Designing a minibinder against a Bilophila SseB domain protein

A binder at this site must cover hydrophobic side chains while accommodating the charged and polar groups beside them, which are costly to bury without a partner. The target is an SseB protein N-terminal domain-containing protein from Bilophila, and the binder has 85 residues. All structures and binding outcomes here are computer predictions, not measurements.

Target sequence: MSAYAEICSMFEQRRKVEEEYASAAYSQLLTFVELFEFYIGCQQPDLVVPLRIDECCNPLPDQTAPFRIVDNKMIAAVCIRTEDKNDCTWVPVSVKPISLVECFMEIGYGTDRVKQFHVNFSYGAIGIKQTSSDNALSYLEAMFKEEASFNPFHTKDDTNEIG

Starting binder: MSAFDIDKATREEKLALLEFLARFYGELAGELEAVREYIRTGDRDIQSPRSRRLPQSPYPLPVLAFAEIQMEATEEAIEEVRAAL

The predicted pose of the binder on its target:
């Protein structure tokens, strides 16, 4: 076997491993989005969806393109649409697979509001609540509620009533 | 809703969870069949319930393996929730 043939074989094996990594991240993202859809009680299938984004958290123009991988993390967002599908709010999520069924998931904006979770899909929807995965779902819900409740006008009463 | 906490879930929440698990199982089975057909034919136009929201992966074997694991886990979850009704 020539050295050229050996090098080509090694690059082919590397390509397979990279595609396995991307496929694991994709499957984990899809499953997480479906679990979140159920977690928040959304019963319509096209209102809670994954979104392709760039490194600046802007939606990609082609939502049929592969999700981008940056620094060994698949970057995406979870998008909630209104029932008329005219409005969309999204929260960034990144997926870094550890195995076919486990990942580290980062949720949130910027450097100060991003939180990392260890998520395990080995046990289906039930097992997710028995790991840090349920914390990821609740954190994502909280991020959406914070976005929805943004009020550029603050009153003294709003701040004084909390104690 | 906190439907994933079986120990604290009401009967209505457990029934909703069973409906979700049955739908999820069906979507995984459809994905598995679509991926198997794609592997057999090479036809990139094959659709599945899950891929309807997202493009089908160009590298299908890990998607197939994930679906098989999730289907087994989902069957076990359904049995667990039913036993807790």
């Amino acid at each position: 076997m020539s050295a050229y043939a050996e090098i080509c074989s090694m690059f082919e094996q590397r390509r397979k491993v990279e595609e396995e990594y991307a496929s694991a991240a994709y499957s984990q993202l899809l499953t997480f989005v479906e679990l979140f859809e159920f977690y928040i009680g959304c019963q319509q299938p096209d209102l809670v969806v994954p979104l392709r984004i760039d490194e600046c958290c802007n939606p990609l123009p082609d939502q049929t393109a592969p999700f981008r991988i940056v620094d060994n993390k698949m970057i995406a967002a979870v998008c909630i649409r209104t029932e008329d599908k005219n409005d969309c709010t999204w929260v960034p999520v990144s997926v870094k697979p550890i195995s076919l069924v486990e990942c580290f998931m980062e949720i949130g904006y910027g450097t100060d509001r991003v939180k990392q979770f260890h998520v395990n899909f080995s046990y289906g929807a039930i097992g997710i609540k028995q790991t840090s995965s349920d914390n990821a779902l609740s954190y994502l819900e909280a991020m959406f509620k914070e976005e929805a409740s943004f009020n550029p006008f603050h009153t003294k009463d709003d701040t004084n009533e909390i104690g | 809703m906190s439907a994933f906490d079986i120990d604290k879930a009401t009967r209505e929440e457990k029934l909703a969870l069973l409906e979700f698990l049955a739908r999820f199982y069906g979507e995984l089975a459809g994905e598995l069949e679509a991926v198997r057909e794609y592997i057999r034919t090479g036809d990139r136009d094959i659709q599945s319930p899950r891929s309807r929201r997202l493009p089908q992966s160009p590298y299908p074997l890990p998607v197939l393996a994930f679906a098989e694991i999730q289907m087994e886990a989902t069957e076990e979850a359904i049995e667990e929730v039913r036993a807790a009704l």

At the outset, the binder's N-terminal loop and first helix lie against target Glu34, Leu35 and Phe38. Its long loop passes target Tyr26, and its second helix runs from target Glu20 to Ile126. Each variant makes swaps in the parent sequence, the best binder so far, and is compared with it.

1. F4H/E27H alters binder Phe4, which rests on target Phe38, Tyr39 and Leu137, and binder Glu27, which sits near the like-charged target Glu34. The predicted effect is negative, and the parent sequence stands. His27 hydrogen-bonds to Glu34, but His4 only grazes target Lys129 and Gln130. Losing the hydrophobic contact probably outweighs any relief of repulsion.

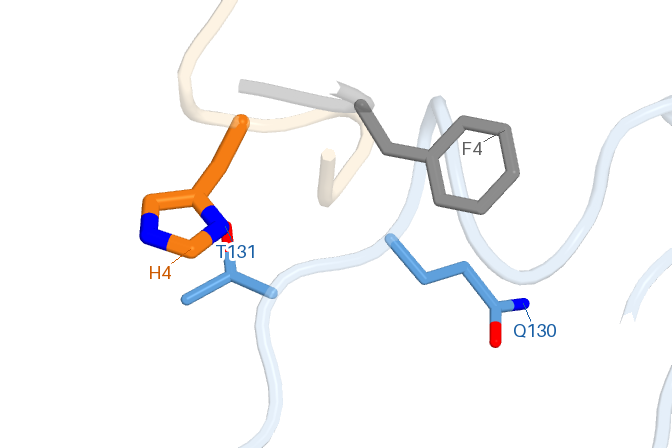
F4H near target Gln130 and Thr131, with the old binder overlaid on the new pose (old side chain gray, new orange, target residues blue). These views use one predicted model apiece and draw its polar contacts as dashes; the text follows the consensus of the predictions, so the two can differ.

2. A9S/F66Y changes binder Ala9, which has no lasting target contact, and Phe66, which touches target Ser27, Gln28, Thr31, Leu100, Val101 and Phe121. The variant scores level with the parent sequence and is set aside. Ser9 stays unengaged. Tyr66 hydrogen-bonds to Thr31 but leaves Gln28, Leu100 and Phe121, so gain and loss may cancel.

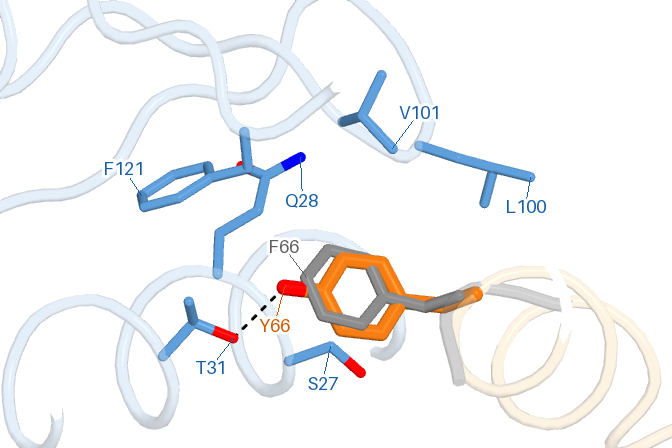
F66Y among target Ser27, Gln28, Thr31, Leu100, Val101 and Phe121.

3. A3P/P62V replaces binder Ala3, against target Phe38, and Pro62, against target Glu20 and Ser23. The pair is computed to be favorable and enters the parent sequence. Pro3 additionally reaches target Tyr39, and Val62 reaches target Ala24. Binder Phe4 gains target Leu35, and binder Ser2 hydrogen-bonds to target Asp134. Proline may stiffen the N-terminal loop while valine fills a little more space, but their contributions cannot be separated.

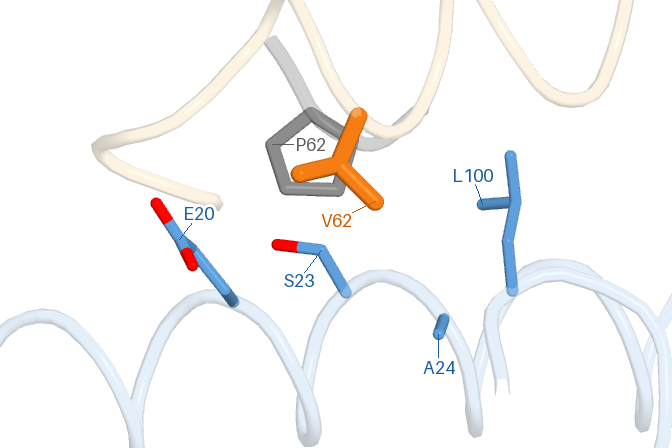
P62V beside target Glu20, Ser23, Ala24 and Leu100.

4. F4M/R53T exchanges binder Phe4, now nestled among target Leu35, Phe38, Tyr39, Ala125 and Leu137, and Arg53, which in this parent hydrogen-bonds to the backbone of target Val48. By the model, the variant is less likely to bind, so it is dropped. Met4 merely brushes target Ile126, Thr53 makes only faint contacts, and binder Ser2 loses its hydrogen bond. Flexible methionine may be a poor substitute for a flat ring, though losing arginine could also matter.

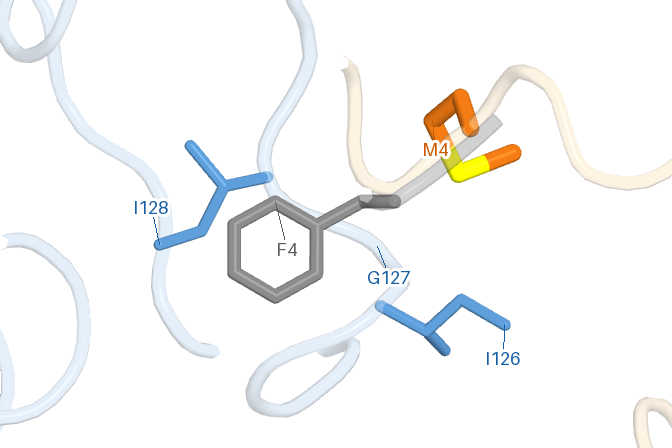
F4M near target Ile126, Gly127 and Ile128, with the old binder overlaid on the new pose.

5. F20H/V63Y acts on binder Phe20, which covers target Glu34, Leu35 and Phe38, and Val63, which skims target Ser23 and Ser27. The predicted effect is strongly negative, and both swaps are discarded. The model cannot place this binder with confidence, so no new contacts can be read. A polar ring on a hydrophobic patch and a bulky tyrosine in a narrow gap are both plausible causes.

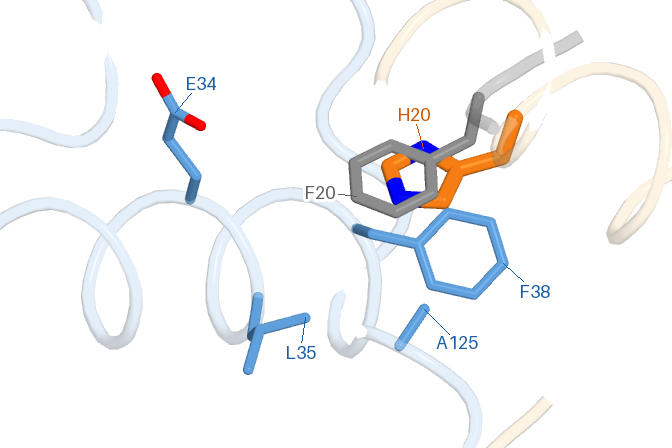
F20H with target Glu34, Leu35, Phe38 and Ala125.

6. R50N/A65V changes binder Arg50, which touches target Leu30 and forms a salt bridge with target Glu34, and Ala65, at the fringe of target Leu100. The prediction is essentially unchanged, as is the parent sequence. Asn50 keeps no stable contact, while Val65 settles against Leu100. Either the salt bridge is worth little, as exposed ones often are, or the added packing compensates.

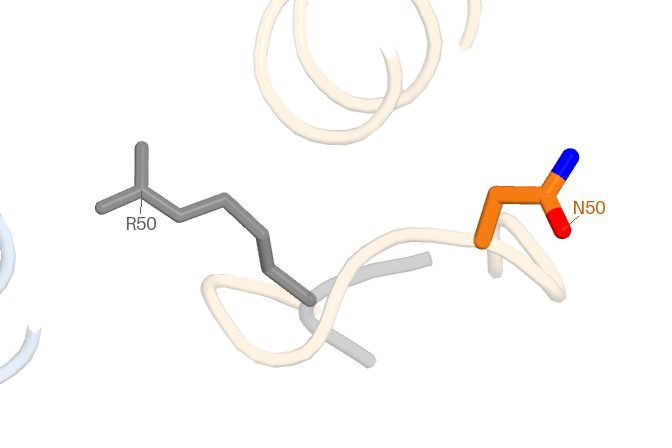
R50N, with the old binder overlaid on the new pose and no target residue near enough to draw.

7. P3F/F4Y replaces binder Pro3 and Phe4, which share the surface of target Phe38 and Tyr39. The variant scores below the parent sequence and is not kept. Phe3 takes over much of the patch that Phe4 held, Tyr4 moves to target Ile126 and Lys129, and the hydrogen bond from binder Ser2 disappears. The loop seems to rearrange, and a ring supplied from the neighboring position apparently does not make up for that.

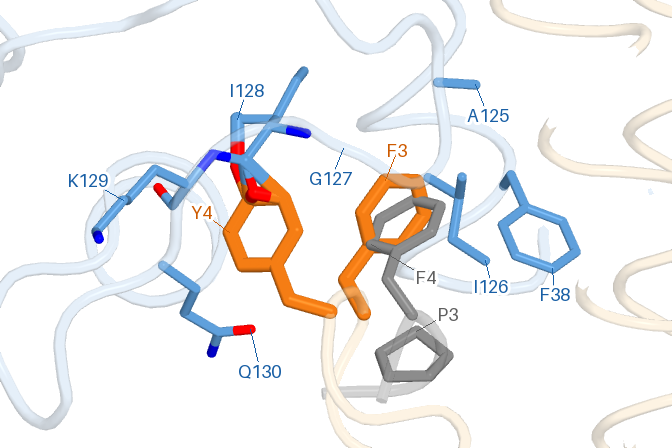
P3F/F4Y near target Phe38 and the stretch from Ala125 to Gln130, with the old binder overlaid on the new pose.

8. I6F/A65M enlarges binder Ile6, which leans on target Ile126, and Ala65, just within reach of target Leu100. The result is computed to be unfavorable, and neither swap is retained. Phe6 lies against target Lys129 instead, Met65 contacts Leu100, and binder Phe4 gains a backbone hydrogen bond to Lys129. These contacts do not clearly explain the decline.

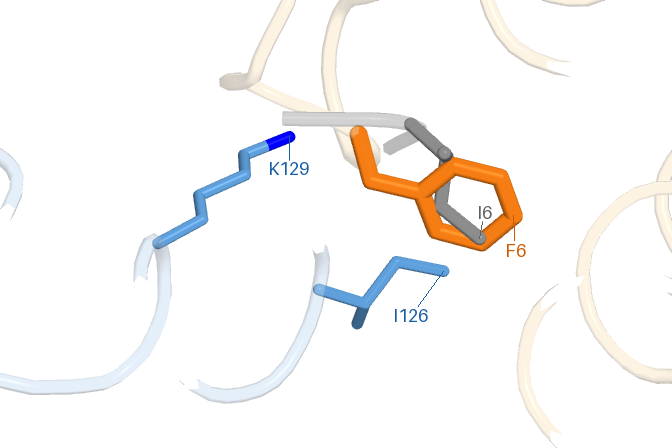
I6F beside target Ile126 and Lys129.

9. A16W/F20I alters binder Ala16, at the edge of target Phe38, and Phe20, spanning target Glu34, Leu35 and Phe38. The variant scores far below the parent sequence, which remains in place. Ile20 retains only Phe38, and Trp16 makes little contact despite its size. Binder Phe24 picks up Leu35 and Phe38, but binder Pro3 loses its contacts and Phe4 loses Leu35. The smaller isoleucine may underfill the patch, or tryptophan may crowd the N-terminal loop.

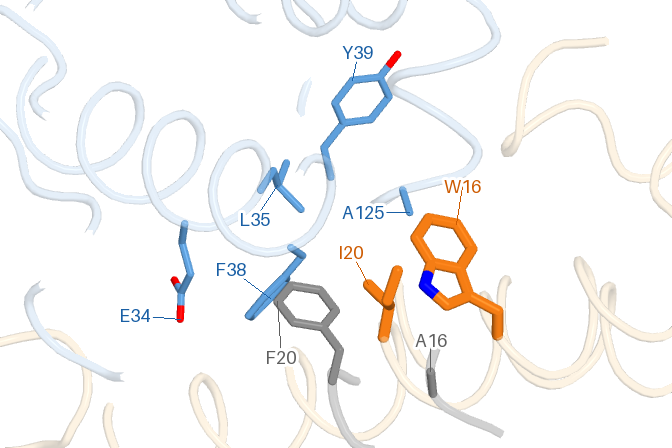
A16W/F20I facing target Glu34, Leu35, Phe38, Tyr39 and Ala125.

10. I6V/L54D changes binder Ile6, against target Ile126, and Leu54, now only lightly touching target Tyr26. The predicted effect is neutral, so the parent sequence is kept. Asp54 hydrogen-bonds to Tyr26 and forms a salt bridge with target Arg52. However, Val6 loosens from Ile126, and binder Val62 loses its contacts. The polar gains may be offset by this lost packing.

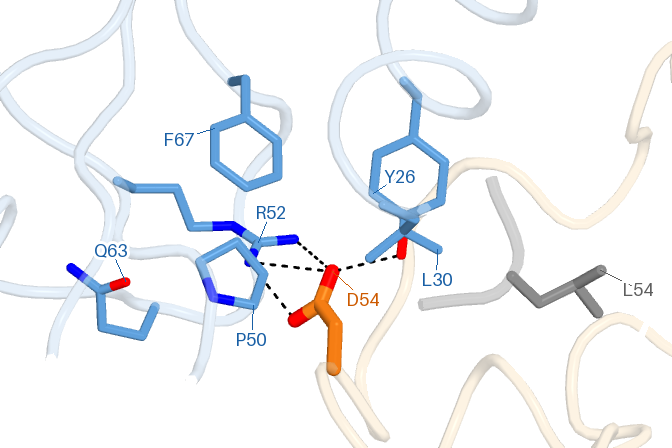
L54D with target Tyr26, Leu30, Pro50, Arg52, Gln63 and Phe67, the old binder overlaid on the new pose.

11. P3T/Q70L replaces binder Pro3, on target Phe38 and Tyr39, and Gln70, which touches target Phe121 and hydrogen-bonds to its backbone. The model rates this variant less likely to bind, and it goes no further. The pose shifts, Thr3 moves to target Gln130, and binder Phe4 loses target Leu35 and Tyr39. Leu70 touches target Thr31 and Phe121, but its side chain cannot hydrogen-bond. Either swap may remove something that holds the binder in register.

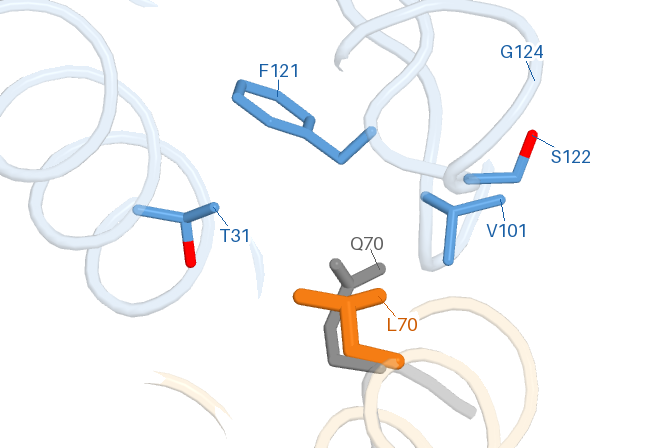
Q70L among target Thr31, Val101, Phe121, Ser122 and Gly124.

12. Y59A/F66Y changes binder Tyr59, which lies along target Lys16, Glu19 and Glu20 and hydrogen-bonds to Glu19, and Phe66, lodged between target Thr31 and the Leu100 loop. The predicted effect is positive, and this variant becomes the parent sequence. Ala59 stays near both glutamates, and its backbone hydrogen-bonds to target Ser23. Tyr66 bonds to Thr31, this time keeping target Gln28 and Leu100. Trimming residue 59 may let the helix seat better. F66Y brought no net gain in variant 2, but its partner swap and parent differed, so credit remains uncertain.

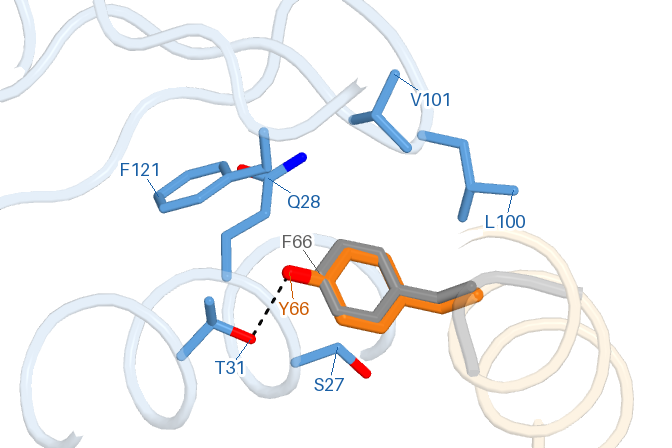
F66Y with target Ser27, Gln28, Thr31, Leu100, Val101 and Phe121.

13. Q56D/S57V exchanges binder Gln56, hydrogen-bonded to target Arg52 and the backbone of target Thr64, and Ser57, hydrogen-bonded to target Ser23. The variant scores about even with the parent sequence and is not adopted. Asp56 forms a salt bridge with Arg52, Val57 meets target Tyr26, and binder Arg53 loses its salt bridge to target Glu34. This loop seems able to trade one set of contacts for another.

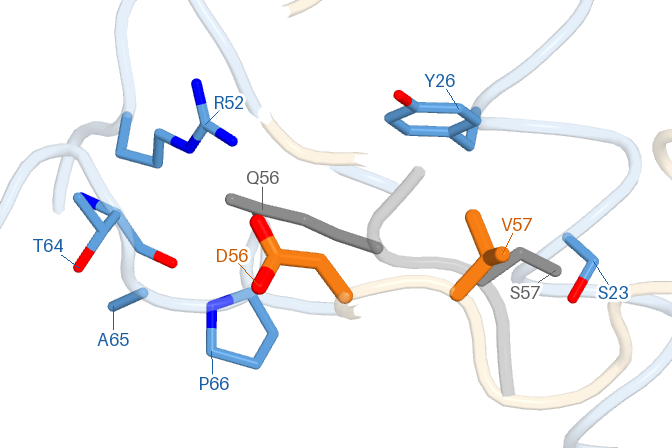
Q56D/S57V near target Ser23, Tyr26, Arg52, Thr64, Ala65 and Pro66.

14. R53Q/V62P alters binder Arg53, here touching target Leu30 and paired with target Glu34, and Val62, against target Glu20, Ser23 and Ala24. The combination is computed to be unfavorable and is left behind. Gln53 only grazes target Tyr26 and Thr64, and Pro62 gives up Ala24. The decline fits a preference for valine at 62, arginine at 53 or both, although variant 13 lost the same salt bridge without net cost.

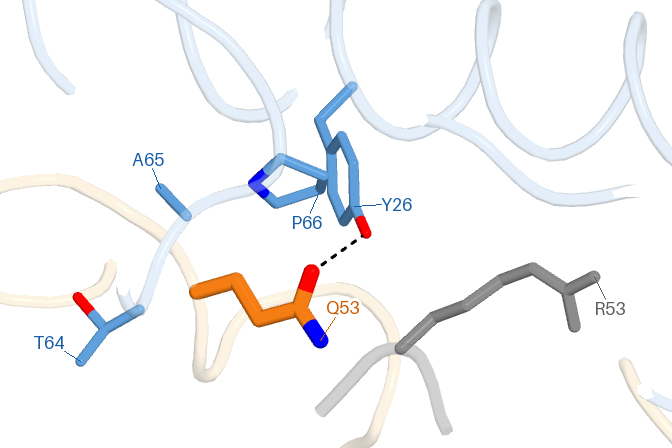
R53Q near target Tyr26, Thr64, Ala65 and Pro66, with the old binder overlaid on the new pose.

15. A16Y/V62W puts large rings in place of binder Ala16, bordering target Phe38, and Val62, on target Glu20, Ser23 and Ala24. By the model, binding is much less likely, and the parent sequence holds. Tyr16 hydrogen-bonds to the Phe38 backbone and Trp62 reaches target Leu100, but binder Ser2, Arg53 and Leu54 lose their polar links to the target. The added bulk may pry the surfaces out of alignment.

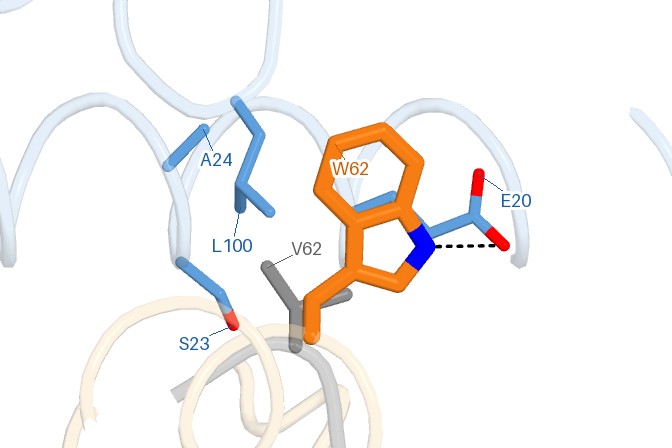
V62W beside target Glu20, Ser23, Ala24 and Leu100.

The best design overall is variant 12, carrying A3P/Y59A/P62V/F66Y. It scores far above the starting binder, and its interface is predicted with confidence.

Final binder: MSPFDIDKATREEKLALLEFLARFYGELAGELEAVREYIRTGDRDIQSPRSRRLPQSPAPLVVLAYAEIQMEATEEAIEEVRAAL

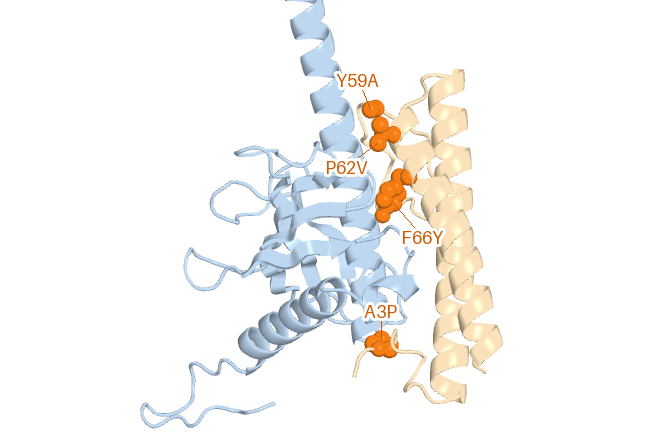
The final complex, with the target pale blue, the binder pale orange and side chains that differ from the start as orange spheres.

Because swaps came in pairs, the lessons for single positions are inferences. The predictions favor phenylalanine at binder positions 4 and 20, covering the hydrophobic patch around target Leu35 and Phe38, with Pro3 alongside. Near target Glu20 and Ser23 they favor compact side chains, Ala59 and Val62. Further along the second helix, they favor an aromatic ring at 66, where tyrosine can bond to target Thr31, and keeping Gln70 for the backbone of target Phe121. Arg53 appears worth retaining, whereas binder positions 50, 54, 56 and 57 seem more tolerant, and new salt bridges to target Arg52 bring no net predicted gain. The predictions argue against large rings at binder positions 16 and 62, and against swaps that pull Phe4 off its patch.